# Substitutions in a minibinder against a Lokiarchaeota Roadblock/LAMTOR2 protein

The site on the Roadblock/LAMTOR2 domain-containing protein of Candidatus Lokiarchaeota archaeon posed a mixed chemical problem: a binder had to cover aromatic and aliphatic side chains while accommodating the charged groups around them.

Target sequence: MEIFNKFKNYFSTSIENLKELEKELMELQNQFKSGFIAVFGFGGRVKGLPLIYKAENKDRIKKISAKFVNTLNSVDNLLSTQSVENLNIRFTENIIHYRRVNNEIGIIALIEYGRDIDKVKDWIGDHLSNVKALFR

Starting minibinder, 78 residues: MEEEEELFEEDLEEDGRGILSFGAEMAEKGDLLKAVVALHNYIKEAERAGEREEAEKLSRVLEILVRAAEERLRRELQ

Structure prediction before any mutation:
């Protein structure tokens, strides 16, 4: 019970910050017409799992995140002593933007071409330190 | 020495059951993924502190929570 109580105390401290990040992510996403932004797991026990996202996009996020994990693992192997810190993959109508948070967690966004690209990149840049603090 | 290890393992099993029950409670509130993140982070802190047995046992609990989160996500996708 001691470890459980310590975890509950840890969770009670964490939950409000995680909810605030989720709220901010949803506020950003409400500003653009389509696509999504999510915090997701690409490694360890959370591999392939979307962690913070707007619920209405869960199907697209899960599908794309799972496939992107395979792509990221392949690209990470190109320079054996280095890791991918970010990626932009430009498709015909969309960009996938990725930003590393740590060895198991990242931020992924699917963004249509237009004014929203800079908004999303700026938001990620502004929040990266907070996300790094919230995900160990 | 064995007695201490048995007591630690028993406490950890109780703590694991408590965390899983708490995870179920969080799922009812729509916060299961936040419980997953918190447990993931807690495990990383335990690893950094050198608490390897605690981290390994809690990692098995995390696997159960992750599977539950994946199952809920699958059902909701229809």
């Amino acid at each position: 019970m001691e470890i459980f109580n310590k975890f509950k105390n840890y969770f009670s401290t964490s939950i409000e910050n995680l909810k605030e990040l989720e709220k901010e992510l949803m506020e950003l996403q409400n500003q653009f017409k389509s696509g999504f932004i999510a915090v997701f797991g690409f490694g360890g026990r959370v591999k392939g799992l979307p962690l913070i996202y707007k619920a209405e996009n869960k199907d697209r996020i899960k599908k794309i995140s799972a496939k992107f994990v395979n792509t990221l693992n392949s690209v990470d192997n190109l320079l054996s002593t280095q890791s991918v810190e970010n990626l932009n993959i430009r498709f015909t109508e969309n960009i996938i933007h990725y930003r590393r948070v740590n060895n198991e967690i990242g931020i992924i966004a699917l963004i249509e071409y237009g004014r929203d690209i800079d908004k999303v990149k700026d938001w990620i840049g502004d929040h990266l330190s907070n996300v790094k603090a919230l995900f160990r | 020495m064995e007695e201490e290890e048995e007591l630690f393992e028993e406490d950890l099993e109780e703590d694991g059951r408590g965390i899983l029950s708490f995870g179920a409670e969080m799922a009812e509130k729509g916060d299961l993924l936040k419980a997953v993140v918190a447990l993931h982070n807690y495990i990383k802190e335990a690893e950094r502190a050198g608490e390897r047995e605690e981290a390994e046992k809690l990692s098995r609990v995390l696997e159960i929570l992750v599977r539950a989160a994946e199952e809920r996500l699958r059902r909701e996708l229809q």

All structures and effects on binding came from computational predictions, not from measurement. Each variant was made from, and compared with, the best design up to that point, here called the working design.

## S59→Q

Binder S59, in helix 3, lay against target R45 and hydrogen-bonded to it through the backbone. Glutamine pushed predicted binding sharply downward and was not kept. Q59 still touched and hydrogen-bonded to R45, so the contacts did not explain the loss.

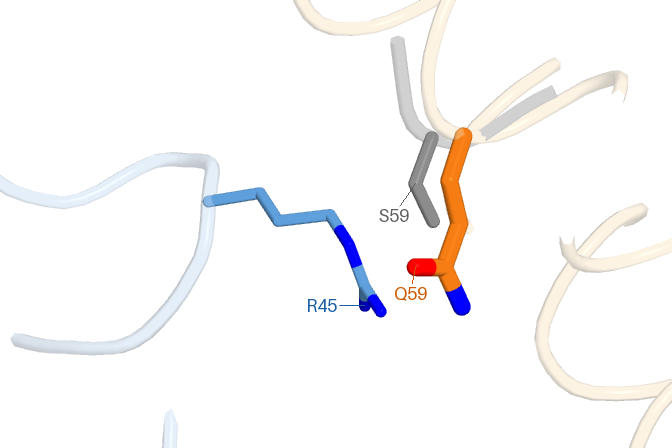
S59→Q beside target R45, with the old side chain in gray, the new one in orange and the target in blue. Throughout, dashed lines are the polar contacts of just the one model drawn; the text goes by what most predictions agree on, which may be fewer bonds.

## E45→W + S59→W

Binder E45, in helix 2, formed a salt bridge with target R136, while S59 met target R45. The double tryptophan variant was predicted to bind far worse and was dropped. W59 rested on R45, but W45 found no lasting partner. The lost salt bridge may have contributed, although neither substitution was tested alone.

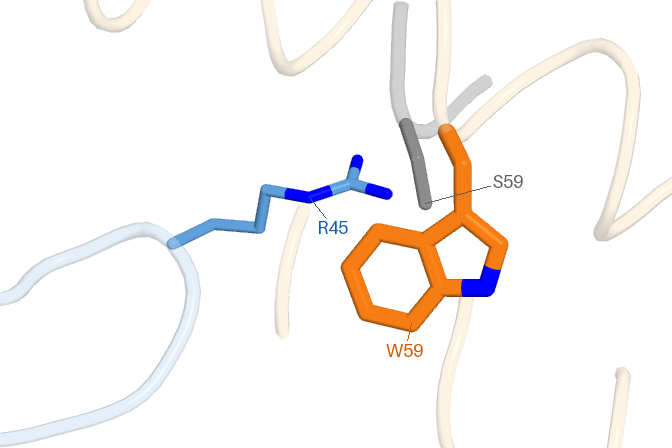
S59→W beside target R45.

## H40→K

Binder H40, in helix 2, only grazed target V46, E104, I105 and R136. Swapped into the working design, lysine severely impaired modelled binding, and histidine stayed. The variant could not be placed reliably on the target, leaving the cause unclear.

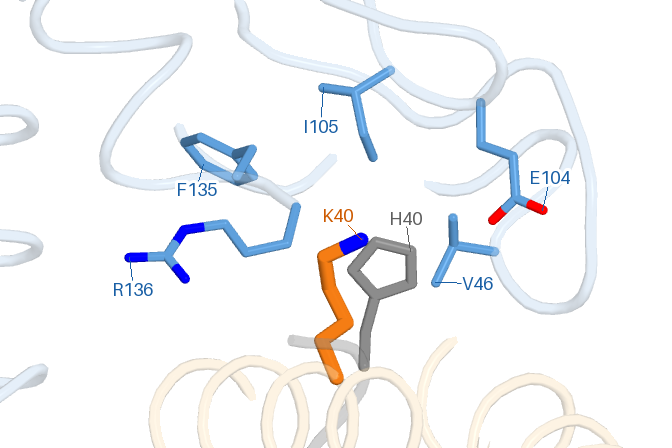
H40→K laid onto the earlier pose, near target V46, E104, I105 and R136.

## K29→R

Binder K29, in helix 1, had no persistent contact with the target. Following K29→R, the predicted complex was about equally stable, and the working design was unchanged. Arginine also found no partner, consistent with a charge-preserving exchange outside the interface.

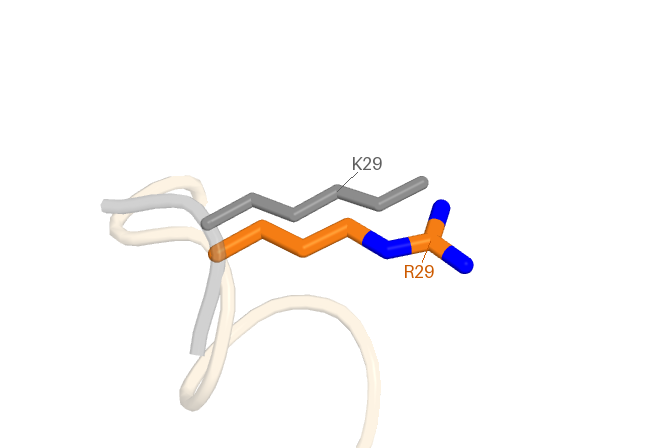
K29→R, with no target residue close enough to draw.

## N41→I

Binder N41, in helix 2, touched target Y10, F135 and R136 and hydrogen-bonded to the backbone of L134 and R136. The substitution greatly reduced predicted affinity and was rejected. No dependable binding geometry emerged. An isoleucine side chain cannot form hydrogen bonds, which probably removed an anchor on the target's C-terminus.

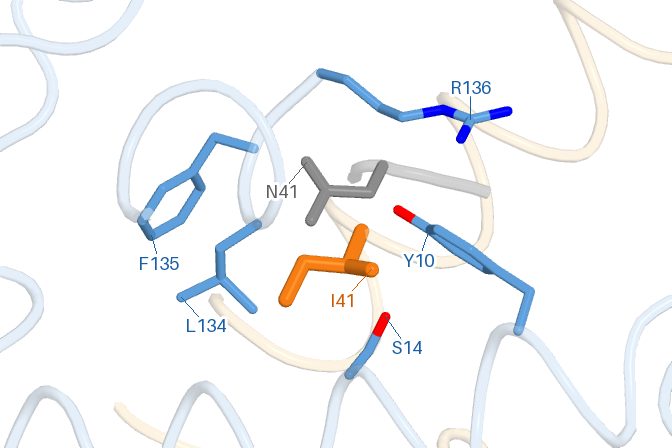
N41→I among target Y10, S14, L134, F135 and R136.

## L39→P

Binder L39 rested against target F7. Proline drove computed binding steeply downward and was discarded. The bound arrangement became uncertain. Proline lacks the backbone hydrogen that a helix needs, so it likely distorted helix 2.

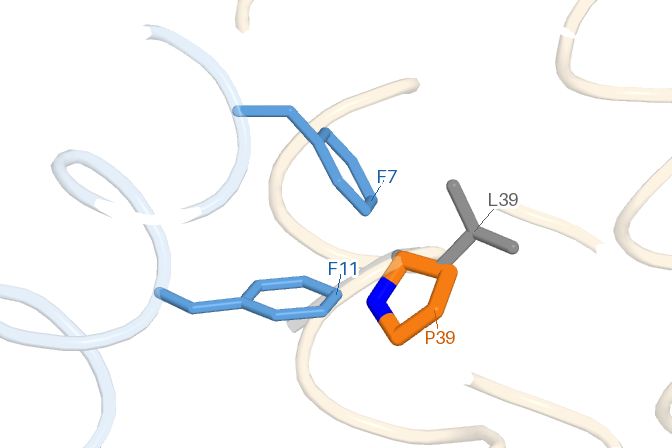
L39→P near target F7 and F11.

## D15→N + E70→G

Binder D15, in helix 1, hydrogen-bonded to the backbone of target M1 through F4, while E70, in helix 3, skimmed target K47 and L49. This variant was expected to bind much worse and was set aside. N15 kept the same contacts and G70 brushed target L49 and K62, which explained little. Losing a negative charge at the start of a target helix, or loosening helix 3 with glycine, could each have been responsible.

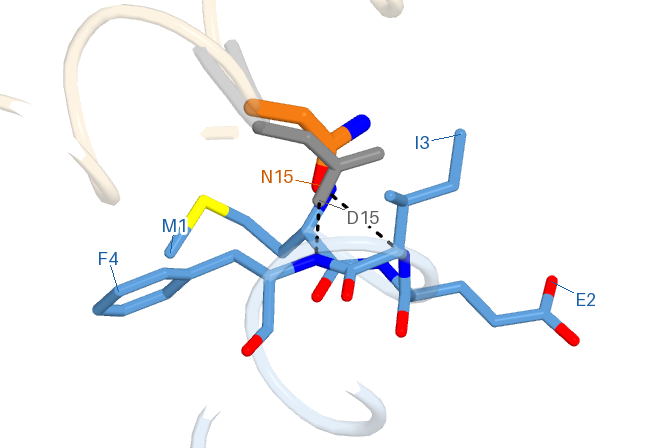
D15→N beside target M1, E2, I3 and F4.

## V37→K

Binder V37, in helix 2, sat in a pocket formed by target L18, L51 and F135. Introducing lysine badly impaired predicted binding, so valine remained. The model gave no trustworthy placement, plausibly because burying a charge among nonpolar side chains is costly.

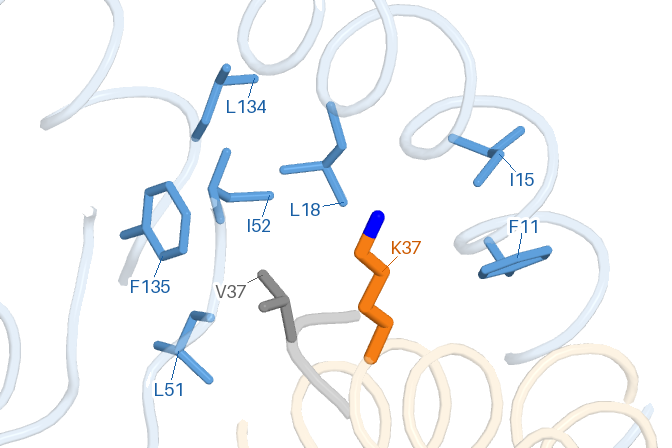
V37→K laid onto the earlier pose, near target L18, L51, I52 and F135.

## V37→Y + A38→F

Binder V37 occupied that pocket, and its neighbour A38 faced target F7, Y10 and F11. With both aromatics in place, the modelled complex was far less stable, and neither was retained. Y37 hydrogen-bonded to the backbone of target L134 and F135, and F38 reached target S14, I15 and L18, but binder N41 lost hold of target R136. The rings may have been too bulky for helix 2 to seat properly.

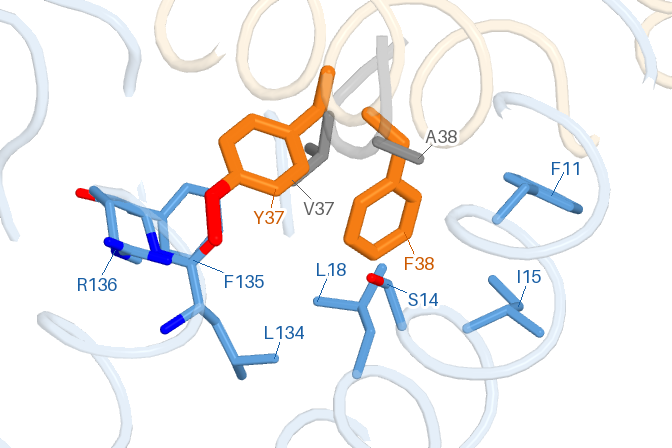
V37→Y + A38→F among target F11, S14, I15, L18, L134 and F135.

## E51→K

Binder E51, in the loop between helices 2 and 3, made no consistent target contact. The substitution enhanced predicted affinity and entered the working design. K51 lay near the like-charged target K6, so the contacts did not account for the gain. A better charge balance in this acidic binder was one possibility.

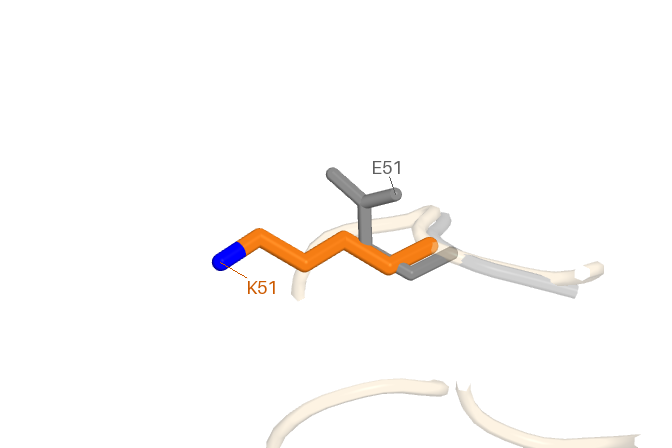
E51→K, with no target residue within drawing range.

## K44→R + E70→S

Binder K44, in helix 2, formed a salt bridge with target E104 and leaned on R136, whereas binder E70 made only marginal contact. The pair moved predicted binding downward and was not adopted. R44 kept the bridge and hydrogen-bonded to the R136 backbone, and S70 grazed target L49. Binder H40 and N41 lost their packing against R136, which may have outweighed the new bond.

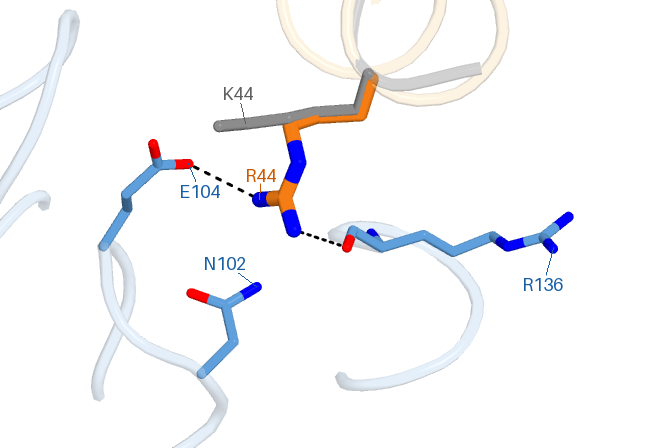
K44→R near target N102, E104 and R136.

## A38→V + H40→T

Binder A38 faced target F7, Y10 and F11, and H40 now rested on target I105 and R136. The variant bound worse in the prediction and was dropped. V38 additionally reached target S14, T40 made only glancing contacts, and binder S59 and E63 lost contacts with target R45. Crowding at position 38 and lost packing at position 40 were both plausible causes.

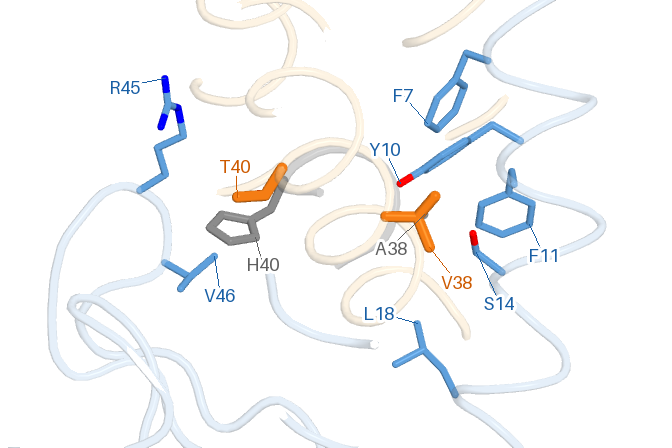
A38→V + H40→T near target F7, Y10, F11, S14, R45 and V46.

## V37→I + L73→M

Binder V37 contacted target L18, L51 and F135, while L73, in helix 3, met target P50 and K58. Placed in the working design, the pair boosted computed binding, and both were carried forward. I37 kept valine's contacts and added target I52, and M73 lay across target L49, P50 and Y53. Isoleucine may have filled the pocket more completely, but its share of the gain was not isolated.

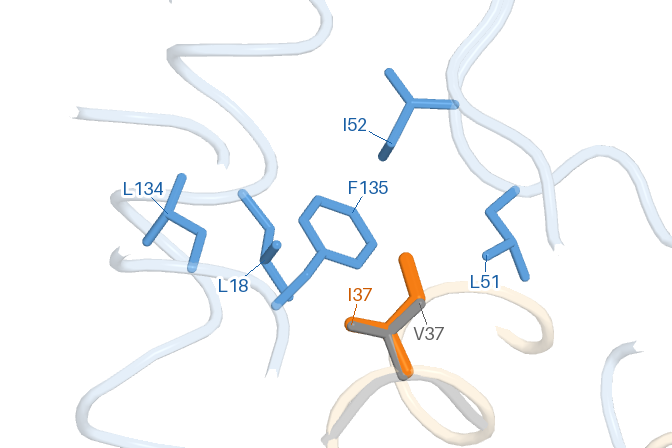
V37→I among target L18, L51, I52, L134 and F135.

## I37→L

Binder I37 touched target L18, L51, I52 and F135. After the exchange for leucine, the predicted complex was much less stable, so isoleucine stayed. L37 touched the same residues, but binder N41 lost its packing and hydrogen bond with target R136. Valine and isoleucine both branch next to the backbone, whereas leucine branches farther out, suggesting that shape mattered as well as hydrophobicity.

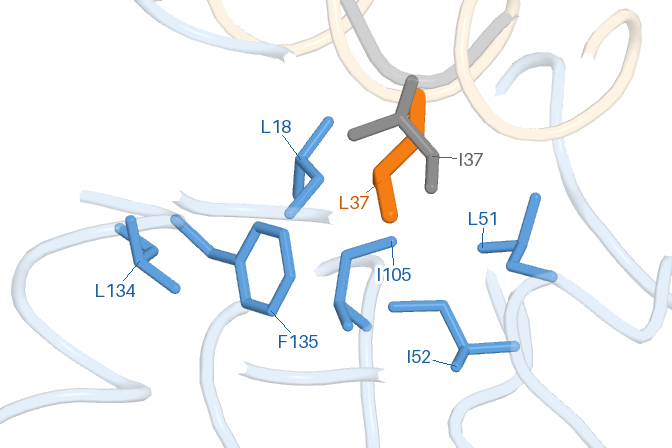
I37→L among target L18, L51, I52, I105 and F135.

## Y42→M + E45→D

Binder Y42, in helix 2, lay against target K6, F7 and Y10, and E45 paired with target R136. Together the substitutions raised predicted affinity and joined the working design. M42 kept tyrosine's partners and added target I3, while D45 preserved the salt bridge and gained a hydrogen bond to target Y10. The flexible methionine, the shorter acid or both may have allowed a closer fit.

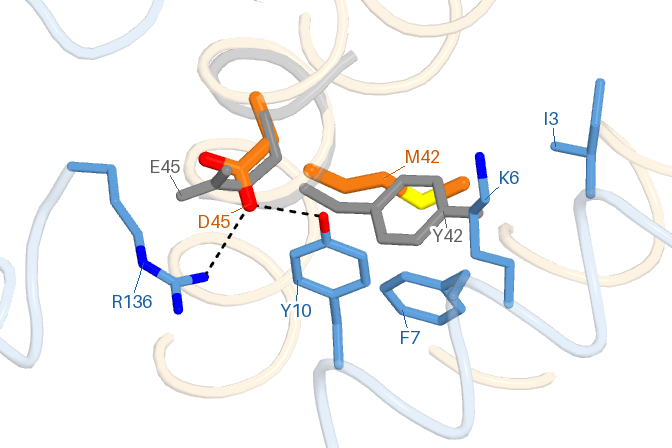
Y42→M + E45→D near target I3, K6, F7, Y10 and R136.

## V66→Q + M73→R

In helix 3, binder V66 covered target L49, and M73 now contacted target P50 and K62. These substitutions sent modelled binding far downward and were rejected. Q66 only brushed target R45 and L49. R73 formed a salt bridge with target D59 but approached the positively charged target K58. The new ion pair probably could not repay the lost nonpolar packing and added repulsion.

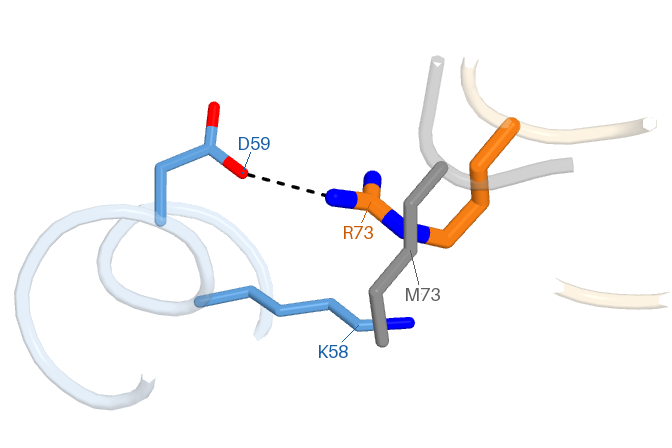
M73→R near target K58 and D59, with the old binder laid onto the new pose.

## A38→Y

Binder A38 sat against target Y10 and F11. The tyrosine variant was predicted to bind far worse, and alanine was retained. Y38 extended to target I15 and L18 and hydrogen-bonded to the backbone of target S14, but binder D15 lost contacts with target I3 and F4. Every variant with a larger residue here fared worse, suggesting that extra bulk displaced the binder.

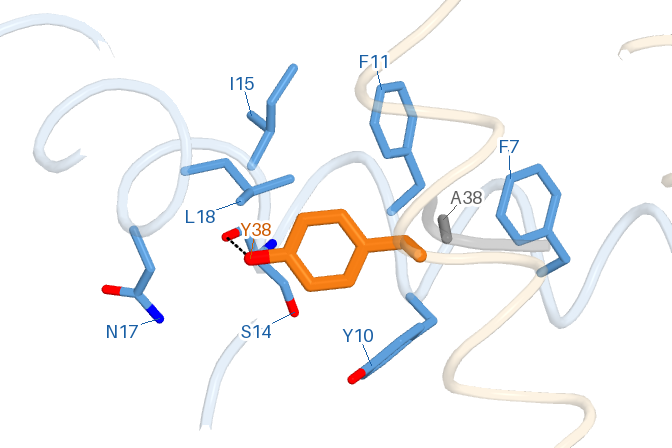
A38→Y among target Y10, F11, S14, I15 and L18.

## The final design and the target's preferences

The best design carried V37→I + Y42→M + E45→D + E51→K + L73→M. It was predicted to bind far better than the starting design, and its interface was modelled with confidence.

Final sequence: MEEEEELFEEDLEEDGRGILSFGAEMAEKGDLLKAVIALHNMIKDAERAGKREEAEKLSRVLEILVRAAEERMRRELQ

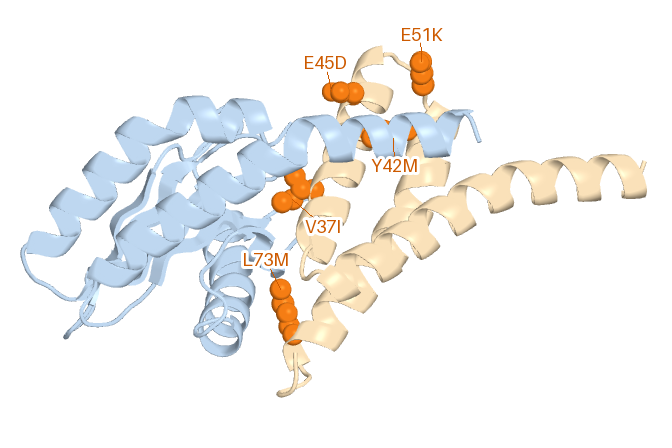
The final complex, with the target in pale blue, the binder in pale orange and side chains that differ from the start as orange spheres.

The predictions favored a closely fitted nonpolar core centred on binder helix 2: isoleucine at 37 for the pocket of target L18, L51, I52 and F135, a small alanine at 38, and L39 and M42 against the target's first helix. Binder I19, F22 and M26, which were never varied, covered more of that aromatic surface. In helix 3, nonpolar residues at 66 and 73 were preferred near target L49 and P50.

Around this core, the predictions favored binder H40, N41, K44 and an acid at 45 near target E104 and the C-terminus, with D15 at the target's N-terminus and a small serine at 59 beside target R45. Lysine at binder position 51 helped without an evident contact to explain it. They disfavored proline within helix 2, lysine or leucine at 37, bulk at 38 and loss of the amide at 41. New local contacts often accompanied weaker predicted binding, particularly when existing contacts with the target's termini were lost.